Design review of a minibinder against an MmcQ/YjbR family protein

The only tryptophan in the target, an MmcQ/YjbR family DNA-binding protein from Chitinophagaceae, sits on a strand in the binding site. Around it lie phenylalanines and aliphatic side chains, with charged residues toward the edges. The binder has 86 residues and two helices, the first of which lies across this surface. All structures and outcomes here come from computer prediction, and none has been confirmed by experiment.

Target sequence: MKFHLPYRFLLKELYPVRPVIRKMLGGYALLVDKKVFLLLREAPTNPEFNGVFIAVLPEFYDEMKIEIHNSRMEFDLDGSKNSWIFISEDLPDFKEKVIKACTLIKNNDKRIGKI

Starting binder: SKEERAELLAELVFVRFDLKLARRELGEVKEAYNKNGTITEAEFKRIRERYEKRIAKLEKRIEELKRLIEELEEEEEEEEEEEEED

At the start, the binder's Val13 rests on the target's Leu39 and Trp84, Phe14 covers the stretch around Met24, and Phe17 meets Arg41, Phe49, Phe53 and Leu77. Binder Glu7 and Arg24 form salt bridges with target Arg22 and Glu48. Every mutation is in the binder, and each mutant is built on and compared with the incumbent, the best design so far.

The call for Glu7→Leu/Leu9→Thr/Lys20→His/Arg67→Ala is that predicted binding is up. Leu7 gives up the salt bridge and instead packs against the target's Arg22 and Leu31. His20 lies against target Phe49 and Phe75, where lysine only grazed Leu77. Position 9 makes marginal contact before and after, and position 67, on the second helix, has no steady contact. The added packing at 7 and 20 is a plausible cause, though neither is tested alone. All four mutations are carried forward.

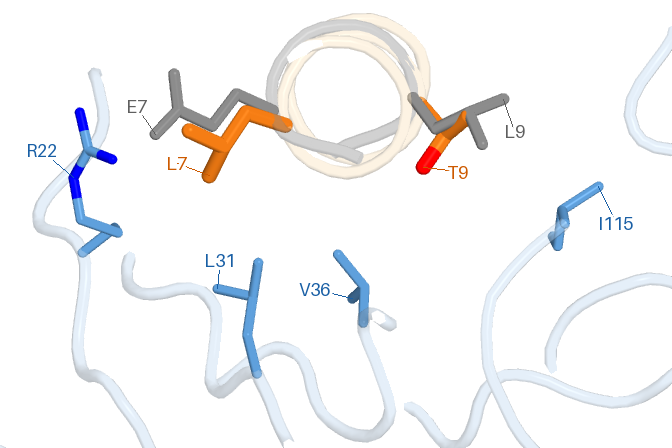
Glu7→Leu and Leu9→Thr near target Arg22, Leu31, Val36 and Ile115, with old side chains in gray, new ones in orange and target residues in blue. Each close-up shows one of several predicted models, with close polar atoms joined by dashes; the text follows the consensus of the predictions, so the two can differ.

The Arg16→Lys/Asp18→Asn variant is predicted to bind the target better. Arg16 lay against the target's Leu77 and Asp78, whereas Lys16 packs on Asp78 and hydrogen bonds to its backbone. Asn18 reaches target Leu25, where aspartate had no steady partner. A neutral amide may sit more easily than a carboxylate beside that greasy loop residue, but the two effects cannot be separated. This mutant becomes the incumbent.

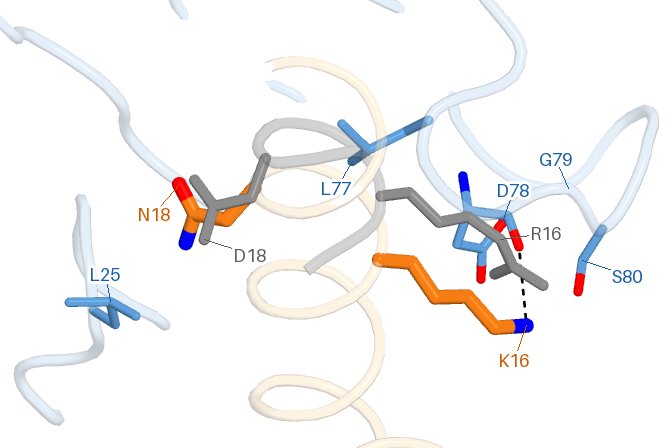
Arg16→Lys and Asp18→Asn with target Leu25 and the stretch from Leu77 to Ser80.

Glu3→Ile/Phe17→Glu is expected to weaken binding severely, and the mutant has no reliable docked position. In the incumbent, Glu3 touches the target's Lys34, and Phe17 sits among Arg41, Phe49, Phe75 and Leu77. Burying a carboxylate in that largely nonpolar pocket is the likelier problem, even with an arginine nearby, although Ile3 may contribute. Both mutations are dropped.

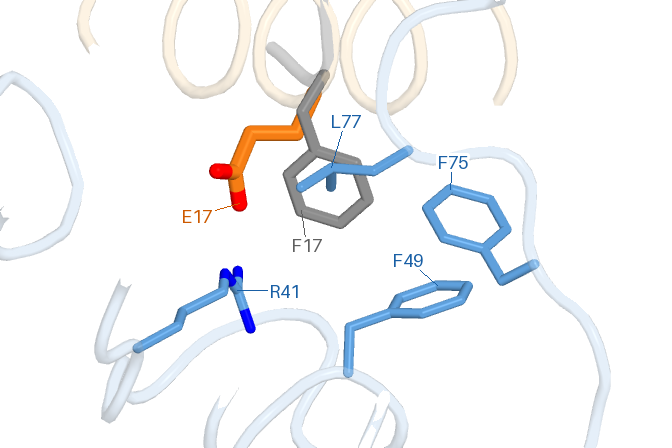
Phe17→Glu, laid onto the earlier design's pose, with target Arg41, Phe49, Phe75 and Leu77.

As a result of Arg24→His, predicted affinity toward the target is lost. Arg24 pairs with the target's Glu48 and lies along Phe49, while His24 only brushes Asn46. Histidine is shorter and mostly uncharged, so it probably can supply neither the reach nor the charge. Arginine stays.

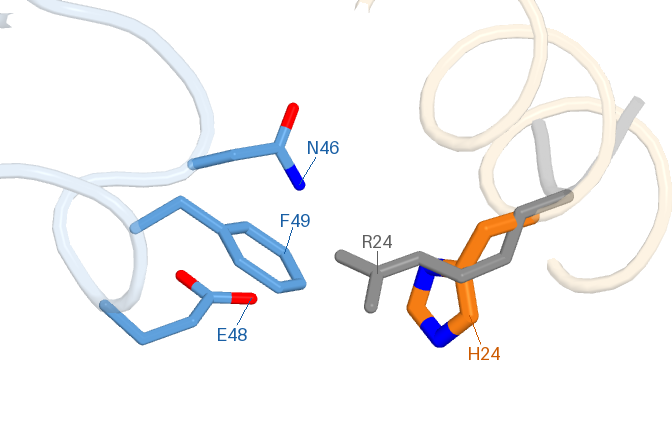
Arg24→His beside target Asn46, Glu48 and Phe49.

Introduced into the binder, Ala6→Gln compromises the modelled affinity. Both side chains touch Ile115, the target's C-terminal residue, so the longer one finds no new partner. The contacts do not show a clear cause, but a polar amide may be awkward to fit where the helix runs close to the target. Alanine is retained.

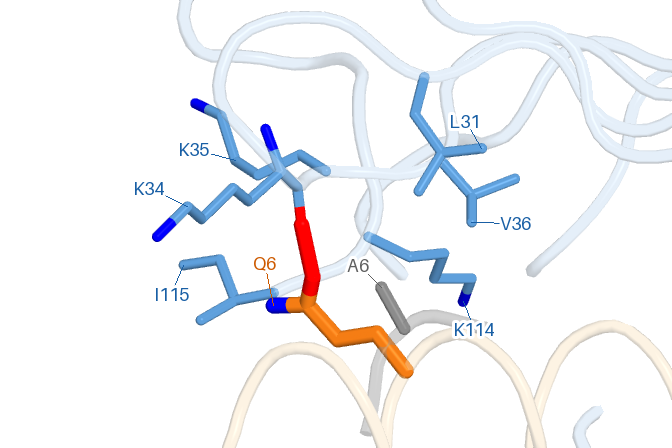
Ala6→Gln among target Leu31, Lys34, Lys35, Val36, Lys114 and Ile115.

Against the target, the Phe17→Trp form is predicted to perform worse than the incumbent. Tryptophan keeps the contacts with the target's Arg41, Phe49, Phe75 and Leu77 and adds Phe53. Touching more of the pocket does not help here, perhaps because the indole is too bulky to let the helix settle. The mutation is discarded.

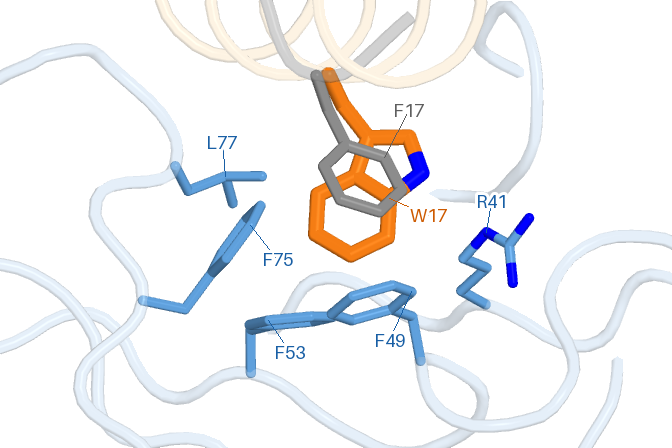
Phe17→Trp with target Arg41, Phe49, Phe53, Phe75 and Leu77.

For Ala6→Leu, the computed verdict is that binding is sharply down. Leucine reaches the target's Lys35, Val36 and Lys114 as well as Ile115, yet binder Glu3 comes off Lys34 and Phe14 comes off Tyr28. With both a polar and a nonpolar replacement faring badly, size looks like the problem, and a larger side chain may wedge the helix out of place. Ala6 remains.

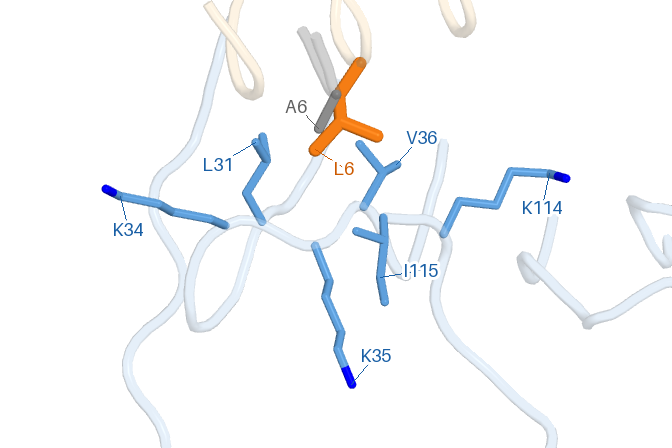
Ala6→Leu with target Lys34, Lys35, Val36, Lys114 and Ile115.

The Phe17→Leu variant binds the target better in the prediction. Leucine keeps the target's Arg41, Phe49 and Phe75 and lets go of Leu77. Further along the helix, Ala6 now meets target Val36, Ala10 meets Met24, and Glu3 forms a salt bridge with Arg22. Together with the tryptophan result, this suggests that a compact hydrophobic residue lets the whole helix seat more closely. Leu17 is carried forward.

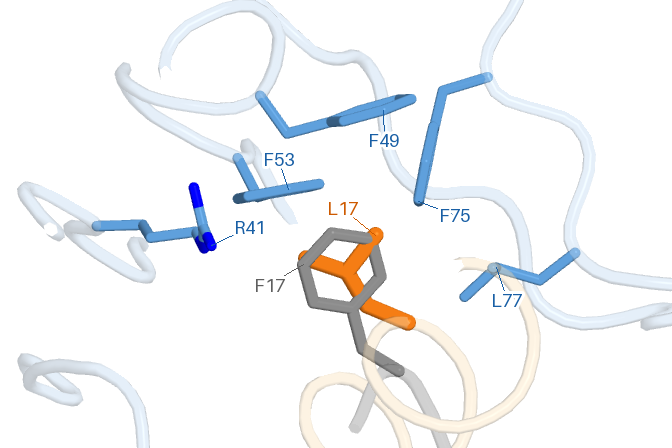
Phe17→Leu with target Arg41, Phe49, Phe53, Phe75 and Leu77.

Glu3→Met is expected to improve binding. Methionine keeps the contact with the target's Lys34 but forfeits the salt bridge to Arg22. Elsewhere, binder Thr9 gains a hydrogen bond to the backbone of Ile115, Leu17 reaches Phe53, and Arg24 rests on Phe49. A flexible nonpolar chain can lie along the hydrocarbon part of a lysine, and the benefit may also come from a small shift of the helix. This is the new incumbent.

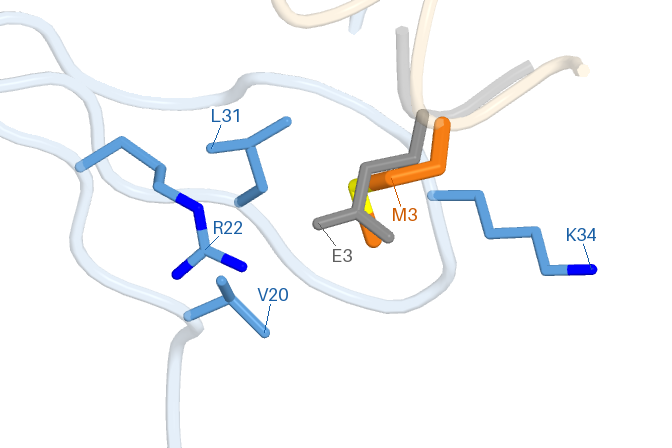
Glu3→Met near target Val20, Arg22, Leu31 and Lys34.

With Leu58→Phe, predicted affinity is neither gained nor lost. Leu58, on the second helix, has no steady contact with the target, and the ring extends far enough to touch target Leu25. That peripheral contact appears to add little, and the mutation is not kept.

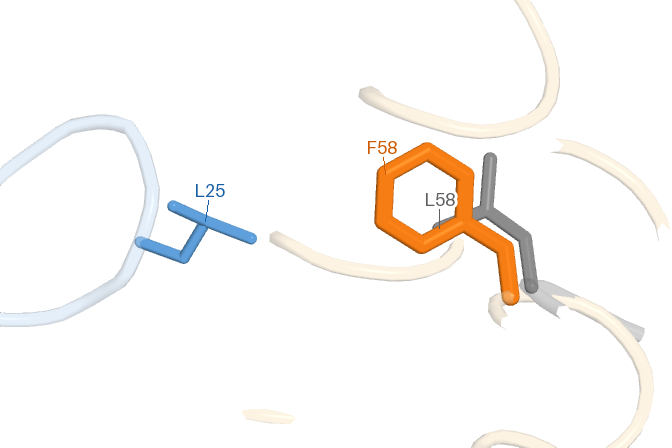
Leu58→Phe beside target Leu25.

Placed in the binder, Thr9→Glu gives a modelled affinity that is badly compromised. Thr9 packs on the target's Ile115 and hydrogen bonds to its backbone, whereas Glu9 does neither and only grazes Lys114. Binder Ala6 also loses Lys35, and Leu17 loses Phe53. Glutamate cannot donate a hydrogen bond as a hydroxyl does, and it may be repelled by the target's terminal carboxylate. Threonine stays.

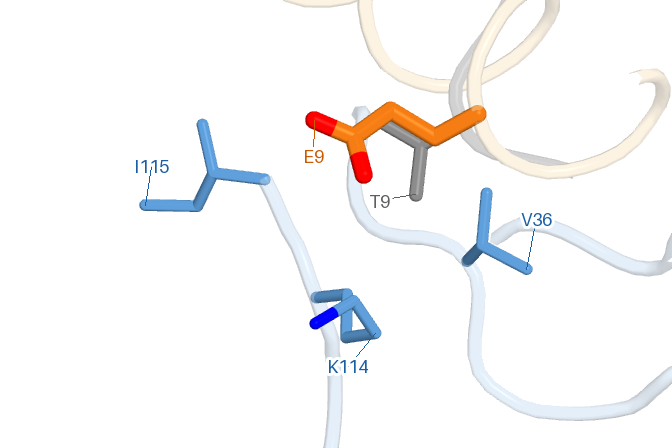
Thr9→Glu with target Val36, Lys114 and Ile115.

The Lys2→Arg/Leu7→Asn/Ala10→Met/Phe14→Tyr form is predicted to perform far worse than the incumbent, and no trustworthy complex emerges. All four original residues touch the target: Lys2 at Lys34 and Ile115, Leu7 at Arg22 and Leu31, Ala10 at Met24, and Phe14 at Met24, Gly26, Gly27, Tyr28 and Leu39. Extra bulk at 10 or a buried hydroxyl at 14 could disturb this close fit, but no single mutation can be blamed. None is kept.

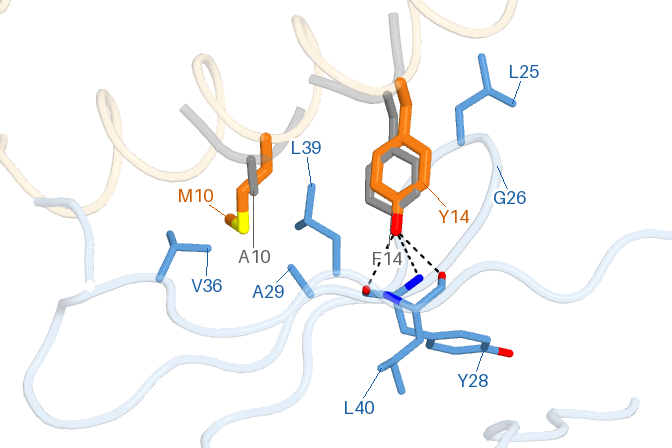
Phe14→Tyr and Ala10→Met with target Leu25, Gly26, Tyr28, Ala29, Val36, Leu39 and Leu40.

The call for Arg5→Gln is that predicted binding is flat. Glutamine still packs on the target's Ile115 but lacks arginine's hydrogen bond to that backbone. The bond therefore seems dispensable, at least with Thr9 in place. The incumbent keeps Arg5.

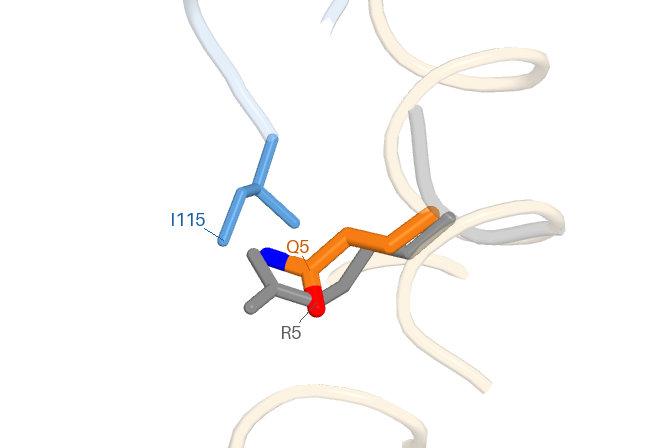
Arg5→Gln beside target Ile115.

The Arg5→Ile/Val13→Ala/Phe14→Met/Leu21→Ala variant is predicted to bind the target much worse. Ile5 loses the hydrogen bond to the target's Ile115, Ala13 keeps Trp84 but leaves Leu39 and Leu77, and Met14 no longer covers Gly26 or Tyr28. Ala21 still touches Asn46 and Phe49, with less surface to offer. A flat ring suits a glycine-rich stretch, so losing Phe14 is a reasonable suspect, as is thinning several hydrophobic contacts at once. The set is rejected.

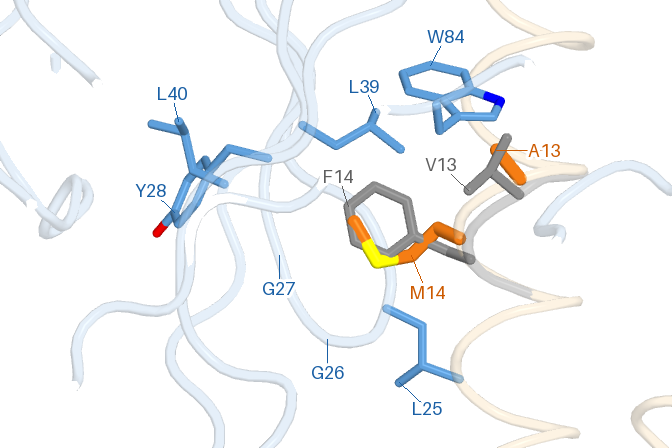
Phe14→Met and Val13→Ala with target Leu25 through Tyr28, Leu39, Leu40 and Trp84.

Glu85→Arg is expected to leave binding as is. The position lies at the far end of the second helix, and neither residue has steady contact with the target, which fits the indifference to a charge reversal. Glu85 stays.

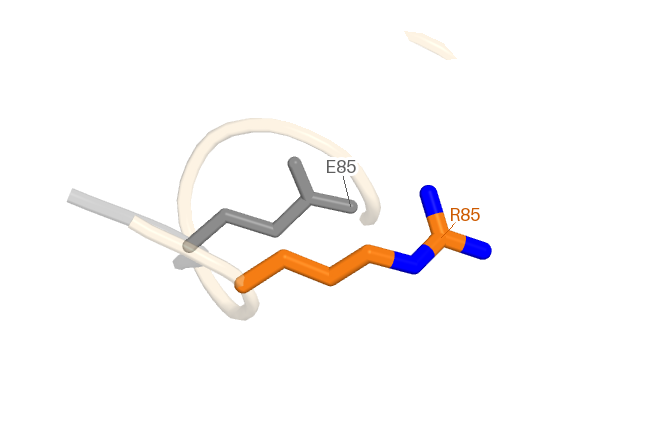
Glu85→Arg, with the old binder laid onto the new pose and no target residue close enough to be drawn.

As a result of Ala6→Gly/Glu11→Arg, much predicted affinity is lost. Ala6 packs on the target's Lys35 and Ile115, while glycine only skims Val36, Lys114 and Ile115. Position 11 grazes Met24 either way. The hydrogen bond from binder Thr9 disappears, as does the contact of Phe14 with Tyr28. Glycine removes a packing methyl and tends to loosen helices, which could explain the drop, but Arg11 may share the responsibility. Neither is carried forward.

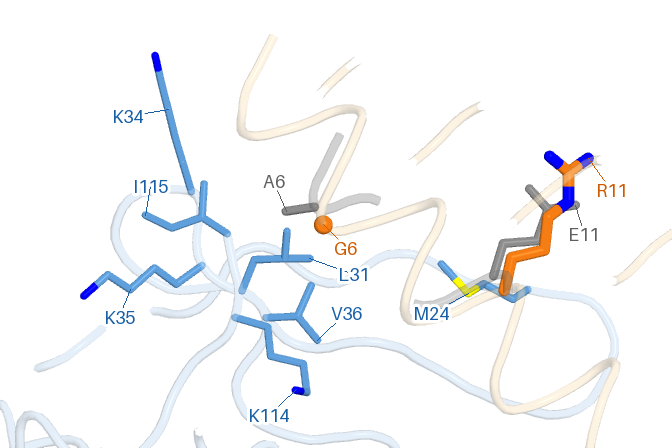
Ala6→Gly and Glu11→Arg with target Met24, Lys35, Val36, Lys114 and Ile115.

Introduced together, Lys2→Ala/Val13→Phe/Lys16→Leu/Glu25→Ala give a computed affinity that is conserved. Phe13 adds the target's Phe53 and Phe75 to the partners valine had, and Leu16 touches Asp78 as well as Leu77. Meanwhile Ala2 loses Ile115, Ala25 loses a faint contact with Asn46, and the hydrogen bond from binder Arg5 goes. Gains and losses may cancel, or each may be small. There is evidently room for a ring at 13, but the incumbent stands.

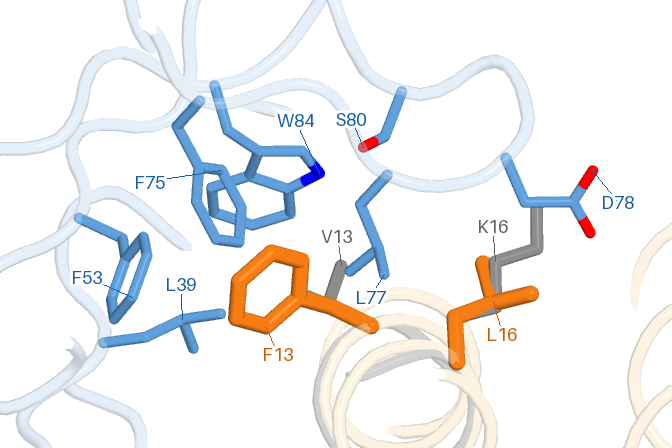
Val13→Phe and Lys16→Leu with target Leu39, Phe53, Phe75, Leu77, Asp78 and Trp84.

Against the target, the Val13→Ala/Glu59→Lys form is predicted to outperform the incumbent. Ala13 again keeps only the target's Trp84, giving up Leu39 and Leu77, and position 59 has no steady contact with either side chain. Binder Thr9 gains Lys114 and Glu25 hydrogen bonds to Asn46, while Ala6 loses Ile115. Alanine favors a helix more than valine does, and Lys59 could act through overall charge, but the contacts do not settle the cause. The result does suggest that Ala13 alone did not sink the earlier mutant containing it. Both mutations are adopted.

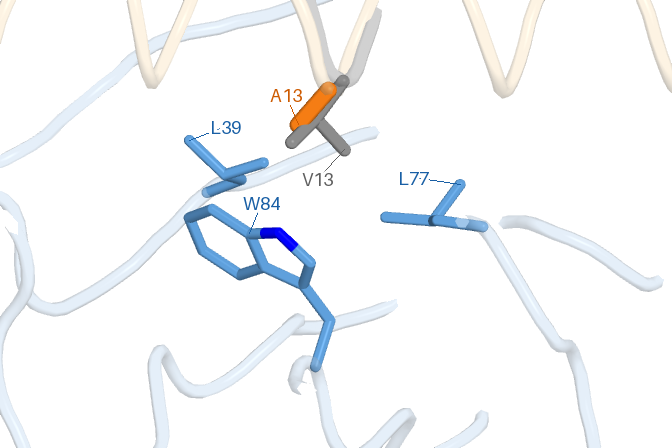
Val13→Ala with target Leu39, Leu77 and Trp84.

For Leu7→Gln, the prediction is that binding is flat. Glutamine packs on the target's Arg22 and Leu31 just as leucine does, so this position seems to accept a neutral side chain of similar length whether polar or not. Leu7 is retained.

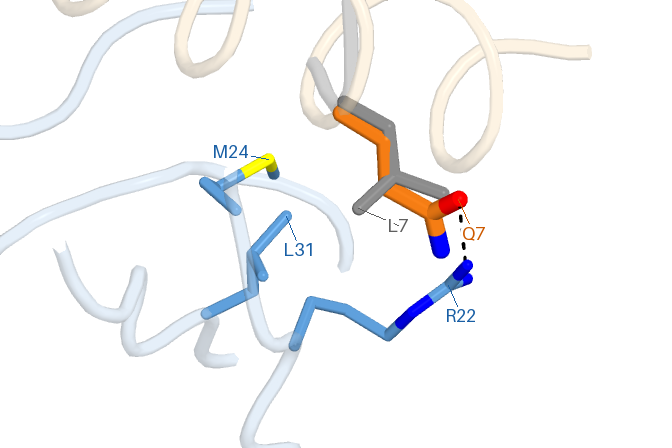
Leu7→Gln with target Arg22, Met24 and Leu31.

The best design overall is the incumbent reached with Val13→Ala/Glu59→Lys. Relative to the start it carries Glu3→Met/Glu7→Leu/Leu9→Thr/Val13→Ala/Arg16→Lys/Phe17→Leu/Asp18→Asn/Lys20→His/Glu59→Lys/Arg67→Ala. It is predicted to bind far better than the starting design, and its modelled interface is a confident one.

Final binder: SKMERALLTAELAFVKLNLHLARRELGEVKEAYNKNGTITEAEFKRIRERYEKRIAKLKKRIEELKALIEELEEEEEEEEEEEEED

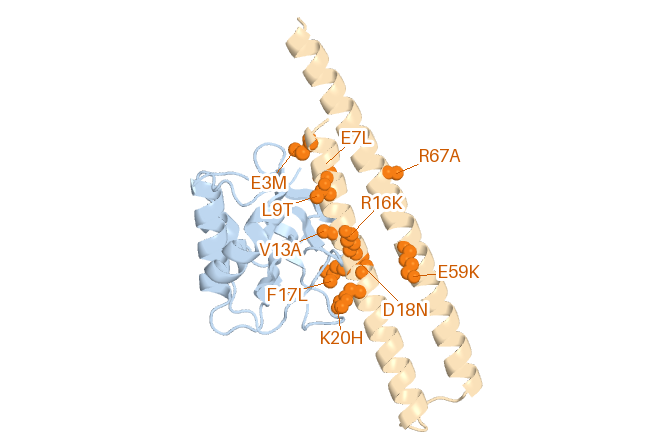
The whole final complex, with the target in pale blue, the binder in pale orange and the side chains that differ from the start as orange spheres.

The predictions favor a single, closely seated helix whose side chains fit the target without crowding it. At the center they favor leucine at binder position 17, against the target's Phe53 and Phe75, over the larger aromatics. Phe14 over the target's Met24 to Tyr28 and Ala10 beside Val36 are worth keeping, though neither is tested alone. Alanine suffices at 13, against Trp84. Near the target's C terminus, the predictions favor alanine at 6 and threonine at 9, bonded to the backbone of Ile115, with methionine at 3 along Lys34. At the other end they favor arginine at 24 for the target's Glu48 and Phe49, in a design where His20 and Leu21 also cover Phe49 and Asn18 bonds to the backbone of Leu25.

Positions 5 and 7 accept glutamine, and the single mutations on the second helix make no predicted difference. The changes to avoid are larger residues at 6, glutamate at 9, tryptophan at 17 and histidine at 24, and, on the weaker evidence of combined mutations, glycine at 6 and a charge at 17. Extra contacts are a poor guide on this target, since several mutants that touch more of it are predicted to bind no better or worse.